User: How can a small helical binder cover a patch where nonpolar side chains lie among charged ones? The target is an M67 family metallopeptidase from an Acidobacteriota bacterium.

Target sequence: MEIRRAAVELMRAHARRALPHECCGLLIGDGAVIDRAVPARNLRASPDRYLIDPADHCAALRVARAAGLEVVGAYHSHPTGTLLPSEVDCREATYPEFIYAIVAPGRGRRPEVAAYRLARDAFQEIRLRVVS

Starting binder: MDEKLKKQFEAFKRILSKKSKHNEEAKELIKALESLSKIYDENRDGDDDTVDDIEKVFRHLFNRFIKALQ

This is the structural model for those sequences.
Amino acid sequence: MEIRRAAVELMRAHARRALPHECCGLLIGDGAVIDRAVPARNLRASPDRYLIDPADHCAALRVARAAGLEVVGAYHSHPTGTLLPSEVDCREATYPEFIYAIVAPGRGRRPEVAAYRLARDAFQEIRLRVVS
Amino acid sequence: MDEKLKKQFEAFKRILSKKSKHNEEAKELIKALESLSKIYDENRDGDDDTVDDIEKVFRHLFNRFIKALQ
């Protein structure tokens, strides 16, 4: 799975702005590339949970359709800096086809983002390659 | 778009309301559902793509709630 550098940078900047809370948003792309990230409002003012505002989810679907792409997943941040999914992340993930990306708010850390797909109620890590 | 989706909103809201007395997650989901219901009311005479988007997001919220009960 490929992801554009601009999408990673947008997610990390969003994560920094949202501190001390989690940020979240939608991933837009196709079956091969995550083309862009669209920020969303987090209805949970929380450092360890998120709930995407439905209005922003609908707006992301419109953006994807206008670009001839799809909403392929969601992202959220961990203010602690961990890229591992929590038990809550696993419990609340419901879309087997979605990519779930976790981003950390810092700069210069590697890896910058980790991505997962739901398999039998557990996250399996997807290999991401950052592209221009 | 028929009134079937609106009936589903009201049924889900009733379920959440019963659980929200002692459950902050249910209160948060009610707020999300109200946000979606407002968009639906504002766009019920809108294009089919907008209504389809609203239905997709509703199903997402419902599935998150059902999984949280497990």

Model: It has to bury nonpolar surface without stranding charges. Here the binder's second and third helices face target residues including P54, H57, C58 and Y95, with R44, R65 and E92 nearby. Every structure, and every gain, loss or tie described here, is a computational estimate rather than a measurement.

User: Binder S35 hydrogen-bonds to target D53, and V57 rests on target P54, H57 and C58. What do S35->Y and V57->I do?

Model: Predicted affinity is lower. Y35 trades the hydrogen bond for contact with target P54 and A55, I57 loses P54, and binder K67 loses its bonds to the target backbone. The added bulk may shift the helices, though either substitution could be responsible.

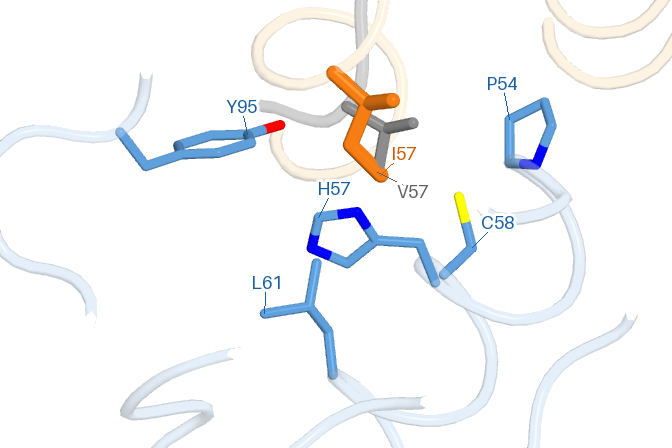
V57->I near target P54, H57 and C58, with the old side chain gray, the new one orange and target residues blue. Throughout, dashed lines are the polar contacts of just the one model drawn; some don't hold up in repeat predictions, and the text doesn't count them.

User: Binder R64 touches target L51, bonds to the Y50 backbone and forms a salt bridge with E92, close to the like charge of R44. What about R64->K?

Model: Predicted affinity is essentially unchanged. K64 keeps L51 and bonds to the E92 backbone, so arginine's particular contacts seem replaceable. The starting design remains the current lead.

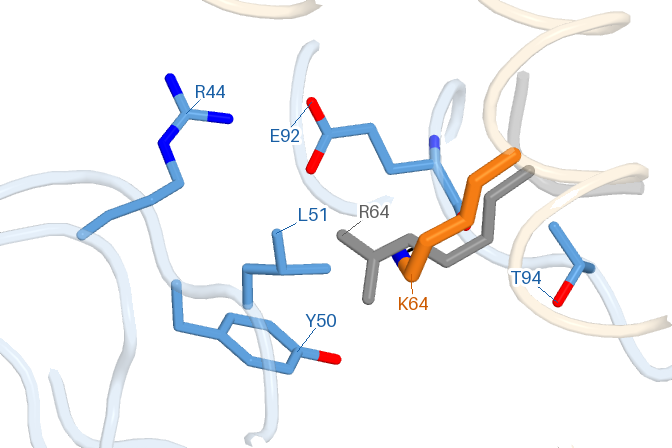
R64->K beside target Y50, L51 and E92.

User: Next come E28->T and D47->P. E28 lies against target R44, while loop residue D47 has no lasting contact.

Model: The variant is predicted to bind about as tightly. T28 touches target L43, R44 and L51, and P47 stays clear. Binder L29 and K67 each lose a contact, perhaps offsetting the gain.

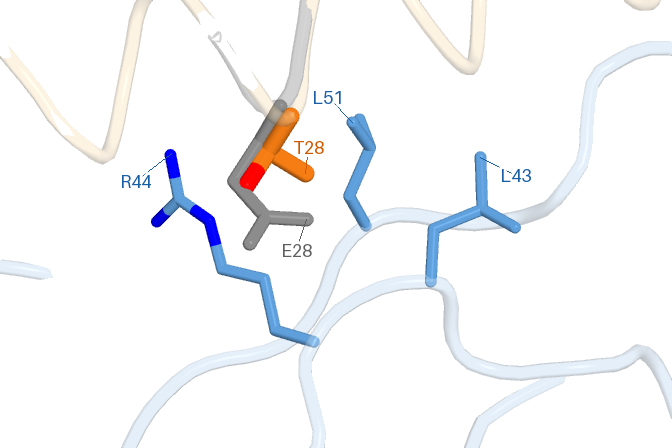
E28->T with target L43, R44 and L51.

User: And I54->W with K67->I? I54 grazes target C58; K67 touches target R91 and T94 and bonds to the C90 and A93 backbone.

Model: This pair is predicted to bind more weakly. W54 still only grazes C58, and I67 just brushes T94. Isoleucine's side chain cannot donate hydrogen bonds, a plausible cost, although tryptophan may contribute too.

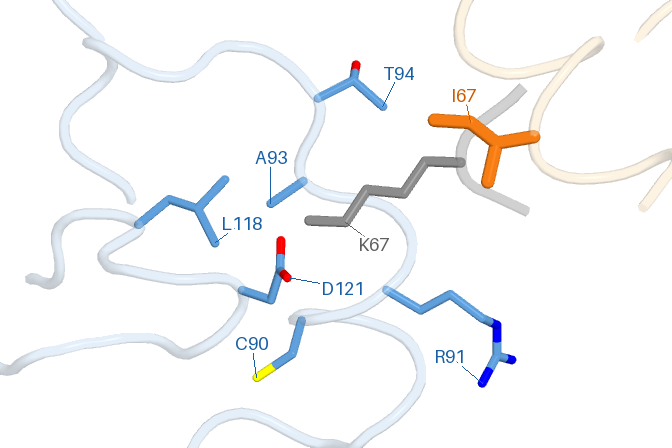
K67->I near target C90, R91, A93 and T94.

User: Binder A32 sits on target P54. How does A32->W fare?

Model: There is little change in predicted affinity. W32 keeps P54, reaches target L51 and bonds to the I52 backbone, but binder S35 and R64 each lose a hydrogen bond. Gains and losses may cancel.

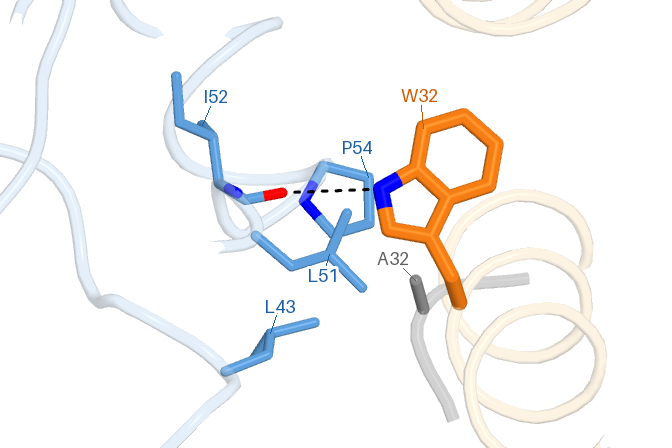
A32->W beside target L51, I52 and P54.

User: What about K31->I and H60->M? K31 has no stable partner, and H60 leans on target Y95.

Model: Predicted affinity is higher, making this the current lead. I31 meets target L43, while M60 spans target H57, Y95 and F98. Flexible, nonpolar methionine plausibly fits among those rings, but both substitutions add nonpolar contact and the credit cannot be divided.

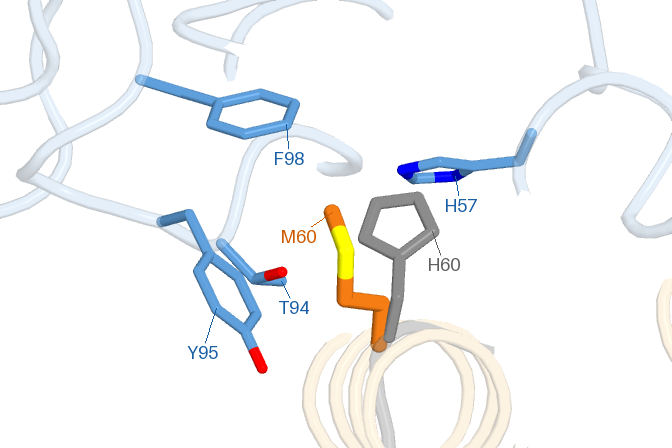
H60->M among target H57, Y95 and F98.

User: Binder D53 touches target L61 and forms a salt bridge with R65. Does D53->E matter?

Model: Predicted affinity holds steady. E53 keeps both interactions, suggesting that either acid can reach the flexible arginine.

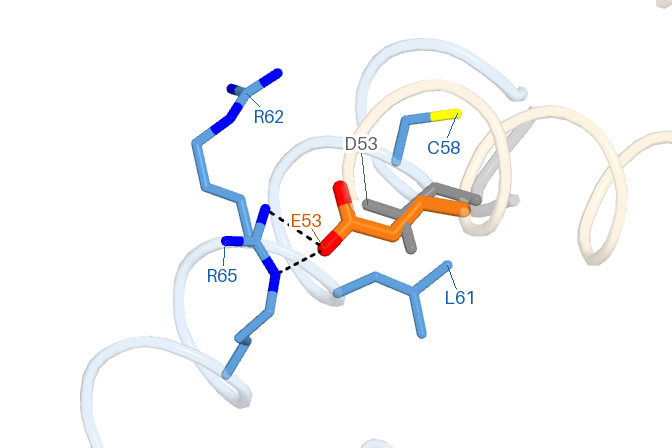
D53->E facing target L61 and R65.

User: Now A32->L with R64->M, where A32 contacts target P54 and R64 contacts target Y50, L51 and E92?

Model: The variant is predicted to bind much more weakly. L32 touches L51 and P54, M64 only skims target T94, and binder K67 loses a salt bridge that the current lead makes with target D121. Tryptophan was tolerated at 32, so size alone is a poor explanation; leucine's shape, arginine's removal or their combination could matter.

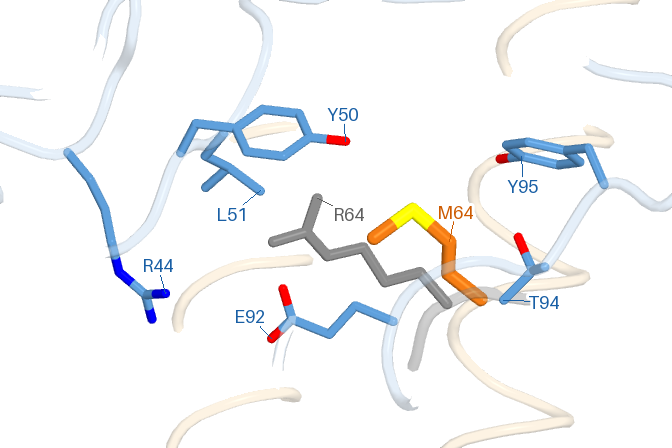
R64->M near target L51, E92 and T94.

User: I31 rests on target L43, and binder D49 forms a salt bridge with target R65. What follows from I31->M and D49->Y?

Model: Predicted affinity is lower. Both new side chains make only glancing contact with those partners. Losing the charge pair is a likely cost, possibly compounded by looser packing at L43.

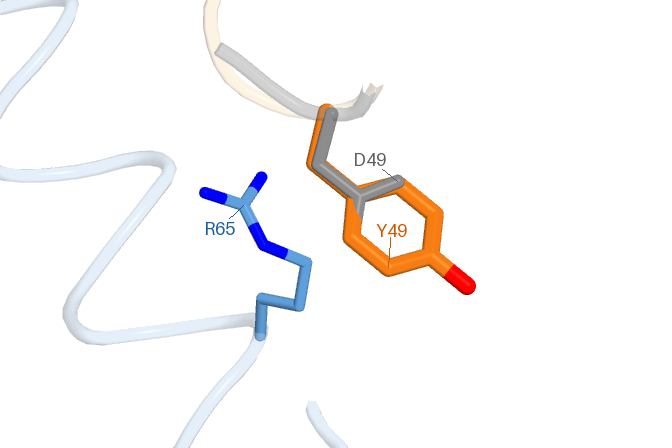
D49->Y beside target R65.

User: Suppose R64->M comes with D41->E. R64 has its contacts with target Y50, L51 and E92, and D41 has no regular partner.

Model: This one is predicted to bind about as well as the current lead. M64 rests on L51, and E41 stays off the target. Arginine's polar bonds appear dispensable, which points to L32, alone or combined with M64, in the earlier large drop. The binder's bridge from K67 to target D121 also disappears without evident cost.

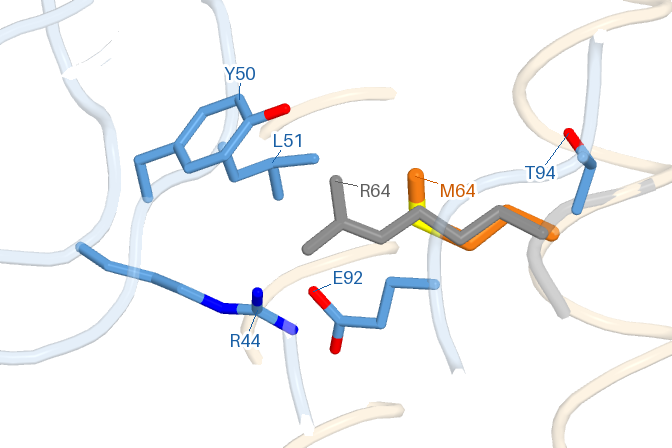
R64->M with target Y50, L51 and E92.

User: What of D53->S and I54->D? Binder D53 contacts target L61 and R65, and I54 lightly touches target C58.

Model: Predicted affinity is far lower. S53 keeps L61 and hydrogen-bonds to R65, while D54 touches C58 and pairs with target R62. However, both salt bridges to R65 vanish, including the one from binder D49. That loss, or placing a charge where a nonpolar residue sat, could outweigh the new pair.

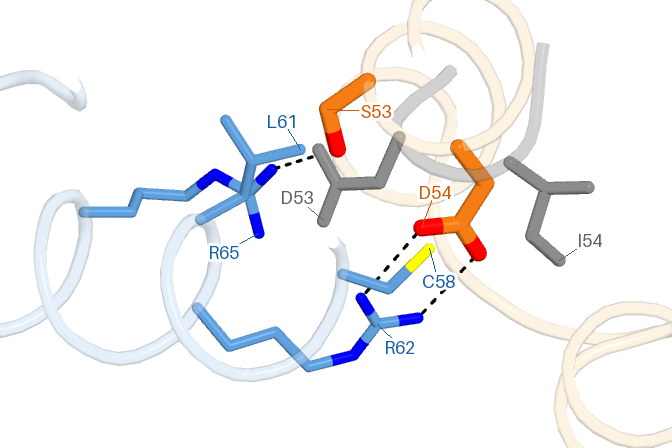
D53->S and I54->D facing target C58, L61, R62 and R65.

User: How about D53->E with V57->F? Binder D53 pairs with target R65, and V57 sits on target P54, H57 and C58.

Model: The variant is predicted to bind far more weakly, and its placement is too uncertain to describe contacts. Since D53->E alone was neutral, phenylalanine is the likely cause, perhaps because its ring cannot fit valine's space.

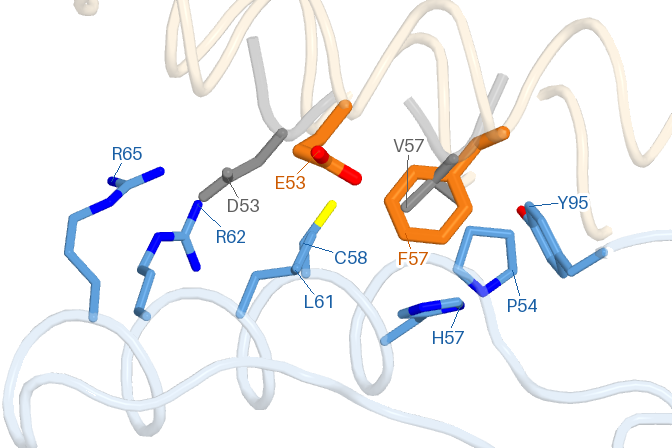
V57->F and D53->E near target P54, H57, C58 and R65.

User: Consider S35->A and M60->H. S35 bonds to target D53, and M60 contacts target H57, Y95 and F98.

Model: Predicted affinity is lower. A35 has no lasting contact. H60 keeps H57 and Y95, with a backbone hydrogen bond to the latter, but misses F98. This fits a preference for methionine, though serine's lost bond and binder I31 leaving target L43 cloud the comparison.

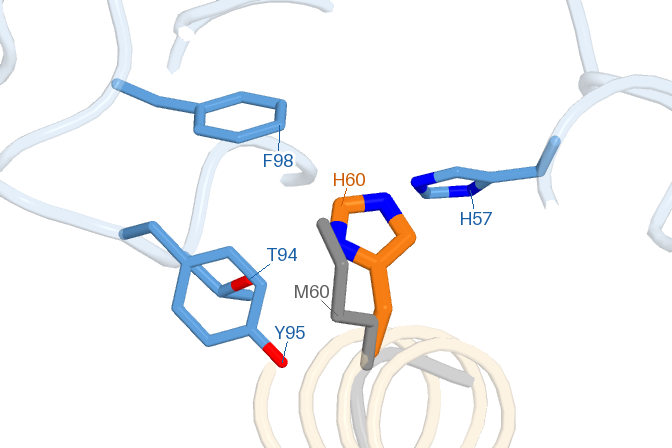
M60->H among target H57, Y95 and F98.

User: And L36->K with R64->Q? L36 lies on target P54, while R64 engages target Y50, L51 and E92.

Model: Much weaker binding is predicted. K36 still touches P54 and Q64 hydrogen-bonds to E92, but binder S35 loses its bond to target D53. Position 64 has tolerated losing its charge, so burying lysine against proline is the stronger suspect, although neither substitution is isolated.

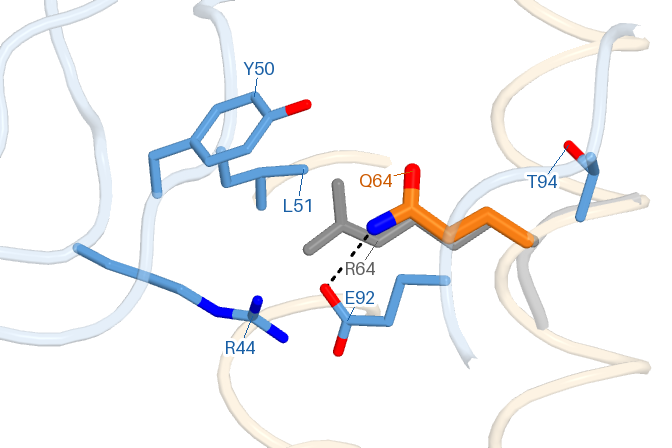
R64->Q beside target L51 and E92.

User: What happens with D53->E and V57->A, at the binder's contacts with target L61 and R65 and with P54, H57 and C58, respectively?

Model: Predicted affinity is sharply lower. E53 bridges to both target R62 and R65, yet A57 scarcely reaches valine's three partners. With D53->E neutral alone, alanine probably leaves a gap that the extra salt bridge cannot repay.

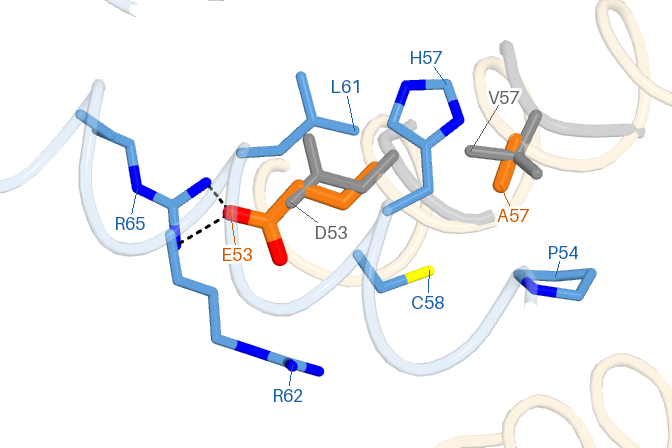
D53->E and V57->A near target P54, H57, C58, R62 and R65.

User: Binder L36 touches target P54, and I39 touches target A55. How do L36->M and I39->A turn out?

Model: Together they are predicted to bind much more weakly. M36 and A39 keep the same partners, so the contacts do not readily explain the drop. Losing two branched side chains may loosen the interface or the binder's own core.

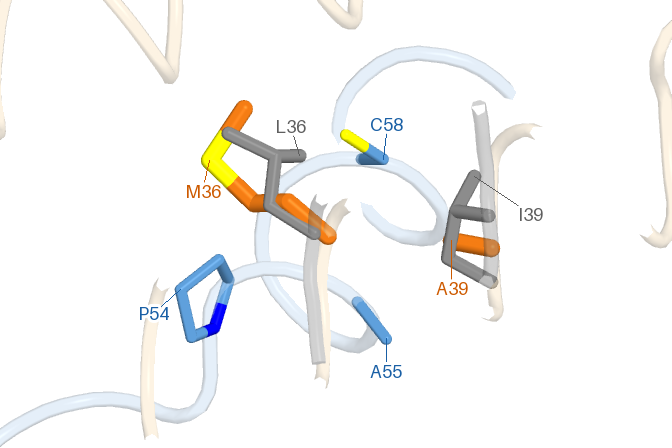
L36->M and I39->A against target P54, A55 and C58.

User: What about I39->V alone, at that same contact with target A55?

Model: It is predicted to bind more tightly and becomes the current lead. V39 touches target C58 as well as A55. Trimming one carbon while keeping the branch may let the helix settle closer.

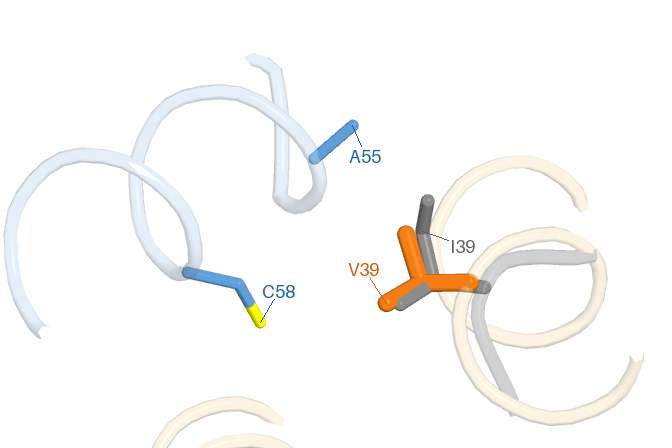
I39->V beside target A55 and C58.

User: In the current lead, binder E28 touches target R44 and forms a salt bridge with it. Does E28->D change anything?

Model: Predicted affinity stays about level, and the substitution is not kept. D28 preserves both interactions, so the shorter acid apparently suffices.

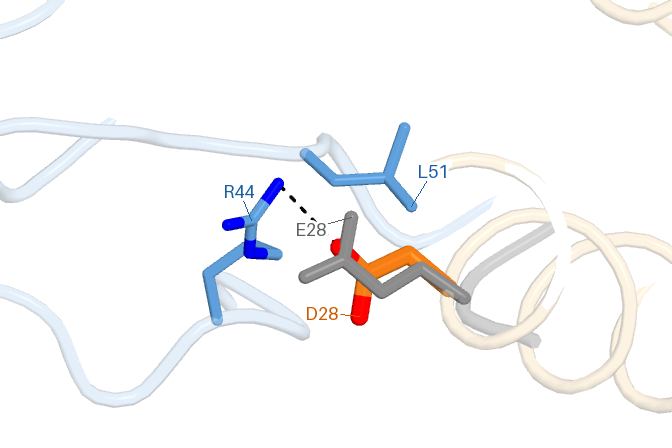
E28->D near target R44 and L51.

User: And E25->R with R64->M? Binder E25 sits near the like charge of target E92, which R64 pairs with while also contacting target Y50 and L51.

Model: Predicted affinity is higher, and this becomes the current lead. R25 takes over the salt bridge with E92, though it too lies near target R44. M64 only brushes target L51 and T94, and binder K67 loses several contacts. R64->M brought no gain earlier, so turning repulsion into attraction at 25 is a likely driver, possibly helped by removing the competing arginine.

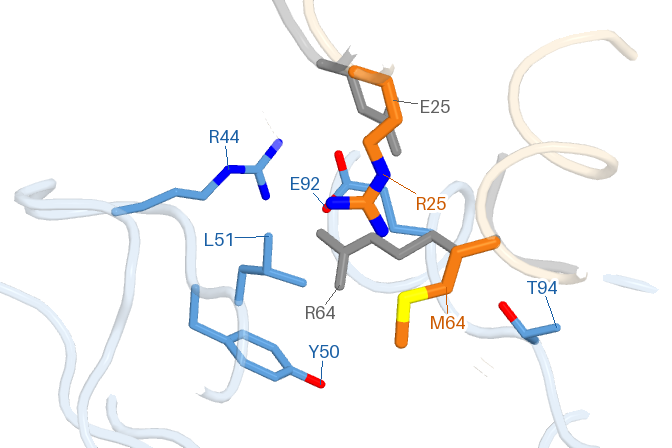
R64->M and E25->R around target R44, L51 and E92.

User: Which design is best overall?

Model: That last variant, which carries E25->R, K31->I, I39->V, H60->M and R64->M. Its predicted affinity is far higher than the starting design's, and its interface is modelled with confidence.

Final binder: MDEKLKKQFEAFKRILSKKSKHNERAKELIIALESLSKVYDENRDGDDDTVDDIEKVFRMLFNMFIKALQ

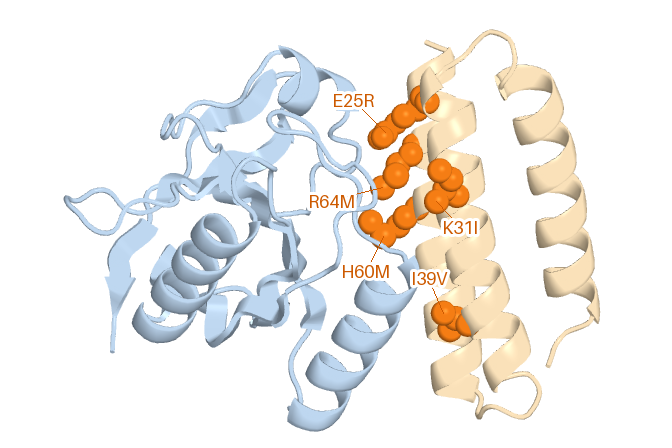
The whole final complex, with the target pale blue, the binder pale orange and side chains that differ from the start as orange spheres.

User: So what does this target want from a binder?

Model: The predictions favor a closely fitted nonpolar center. That means valine at binder 57 against target P54, H57 and C58, leucine at 36 on P54, valine at 39 on A55, and methionine at 60 among H57, Y95 and F98. Support for 36 and 60 comes from paired substitutions, and I31, which arrived with M60, does not keep its contact in the final model.

Around that center, they favor complementary polar groups: acids at binder 49 and 53 for target R65, serine at 35 for target D53, lysine at 67 for the target backbone near A93, and arginine at 25 for target E92, with methionine at 64. Position 28 is more forgiving, accepting either acid or threonine beside target R44.

The predictions argue against enlarging or shrinking residue 57, putting charge at 36 or 54, and removing the acids facing target R65. Extra contacts alone are a poor guide, since they often accompany unchanged or lower predicted affinity.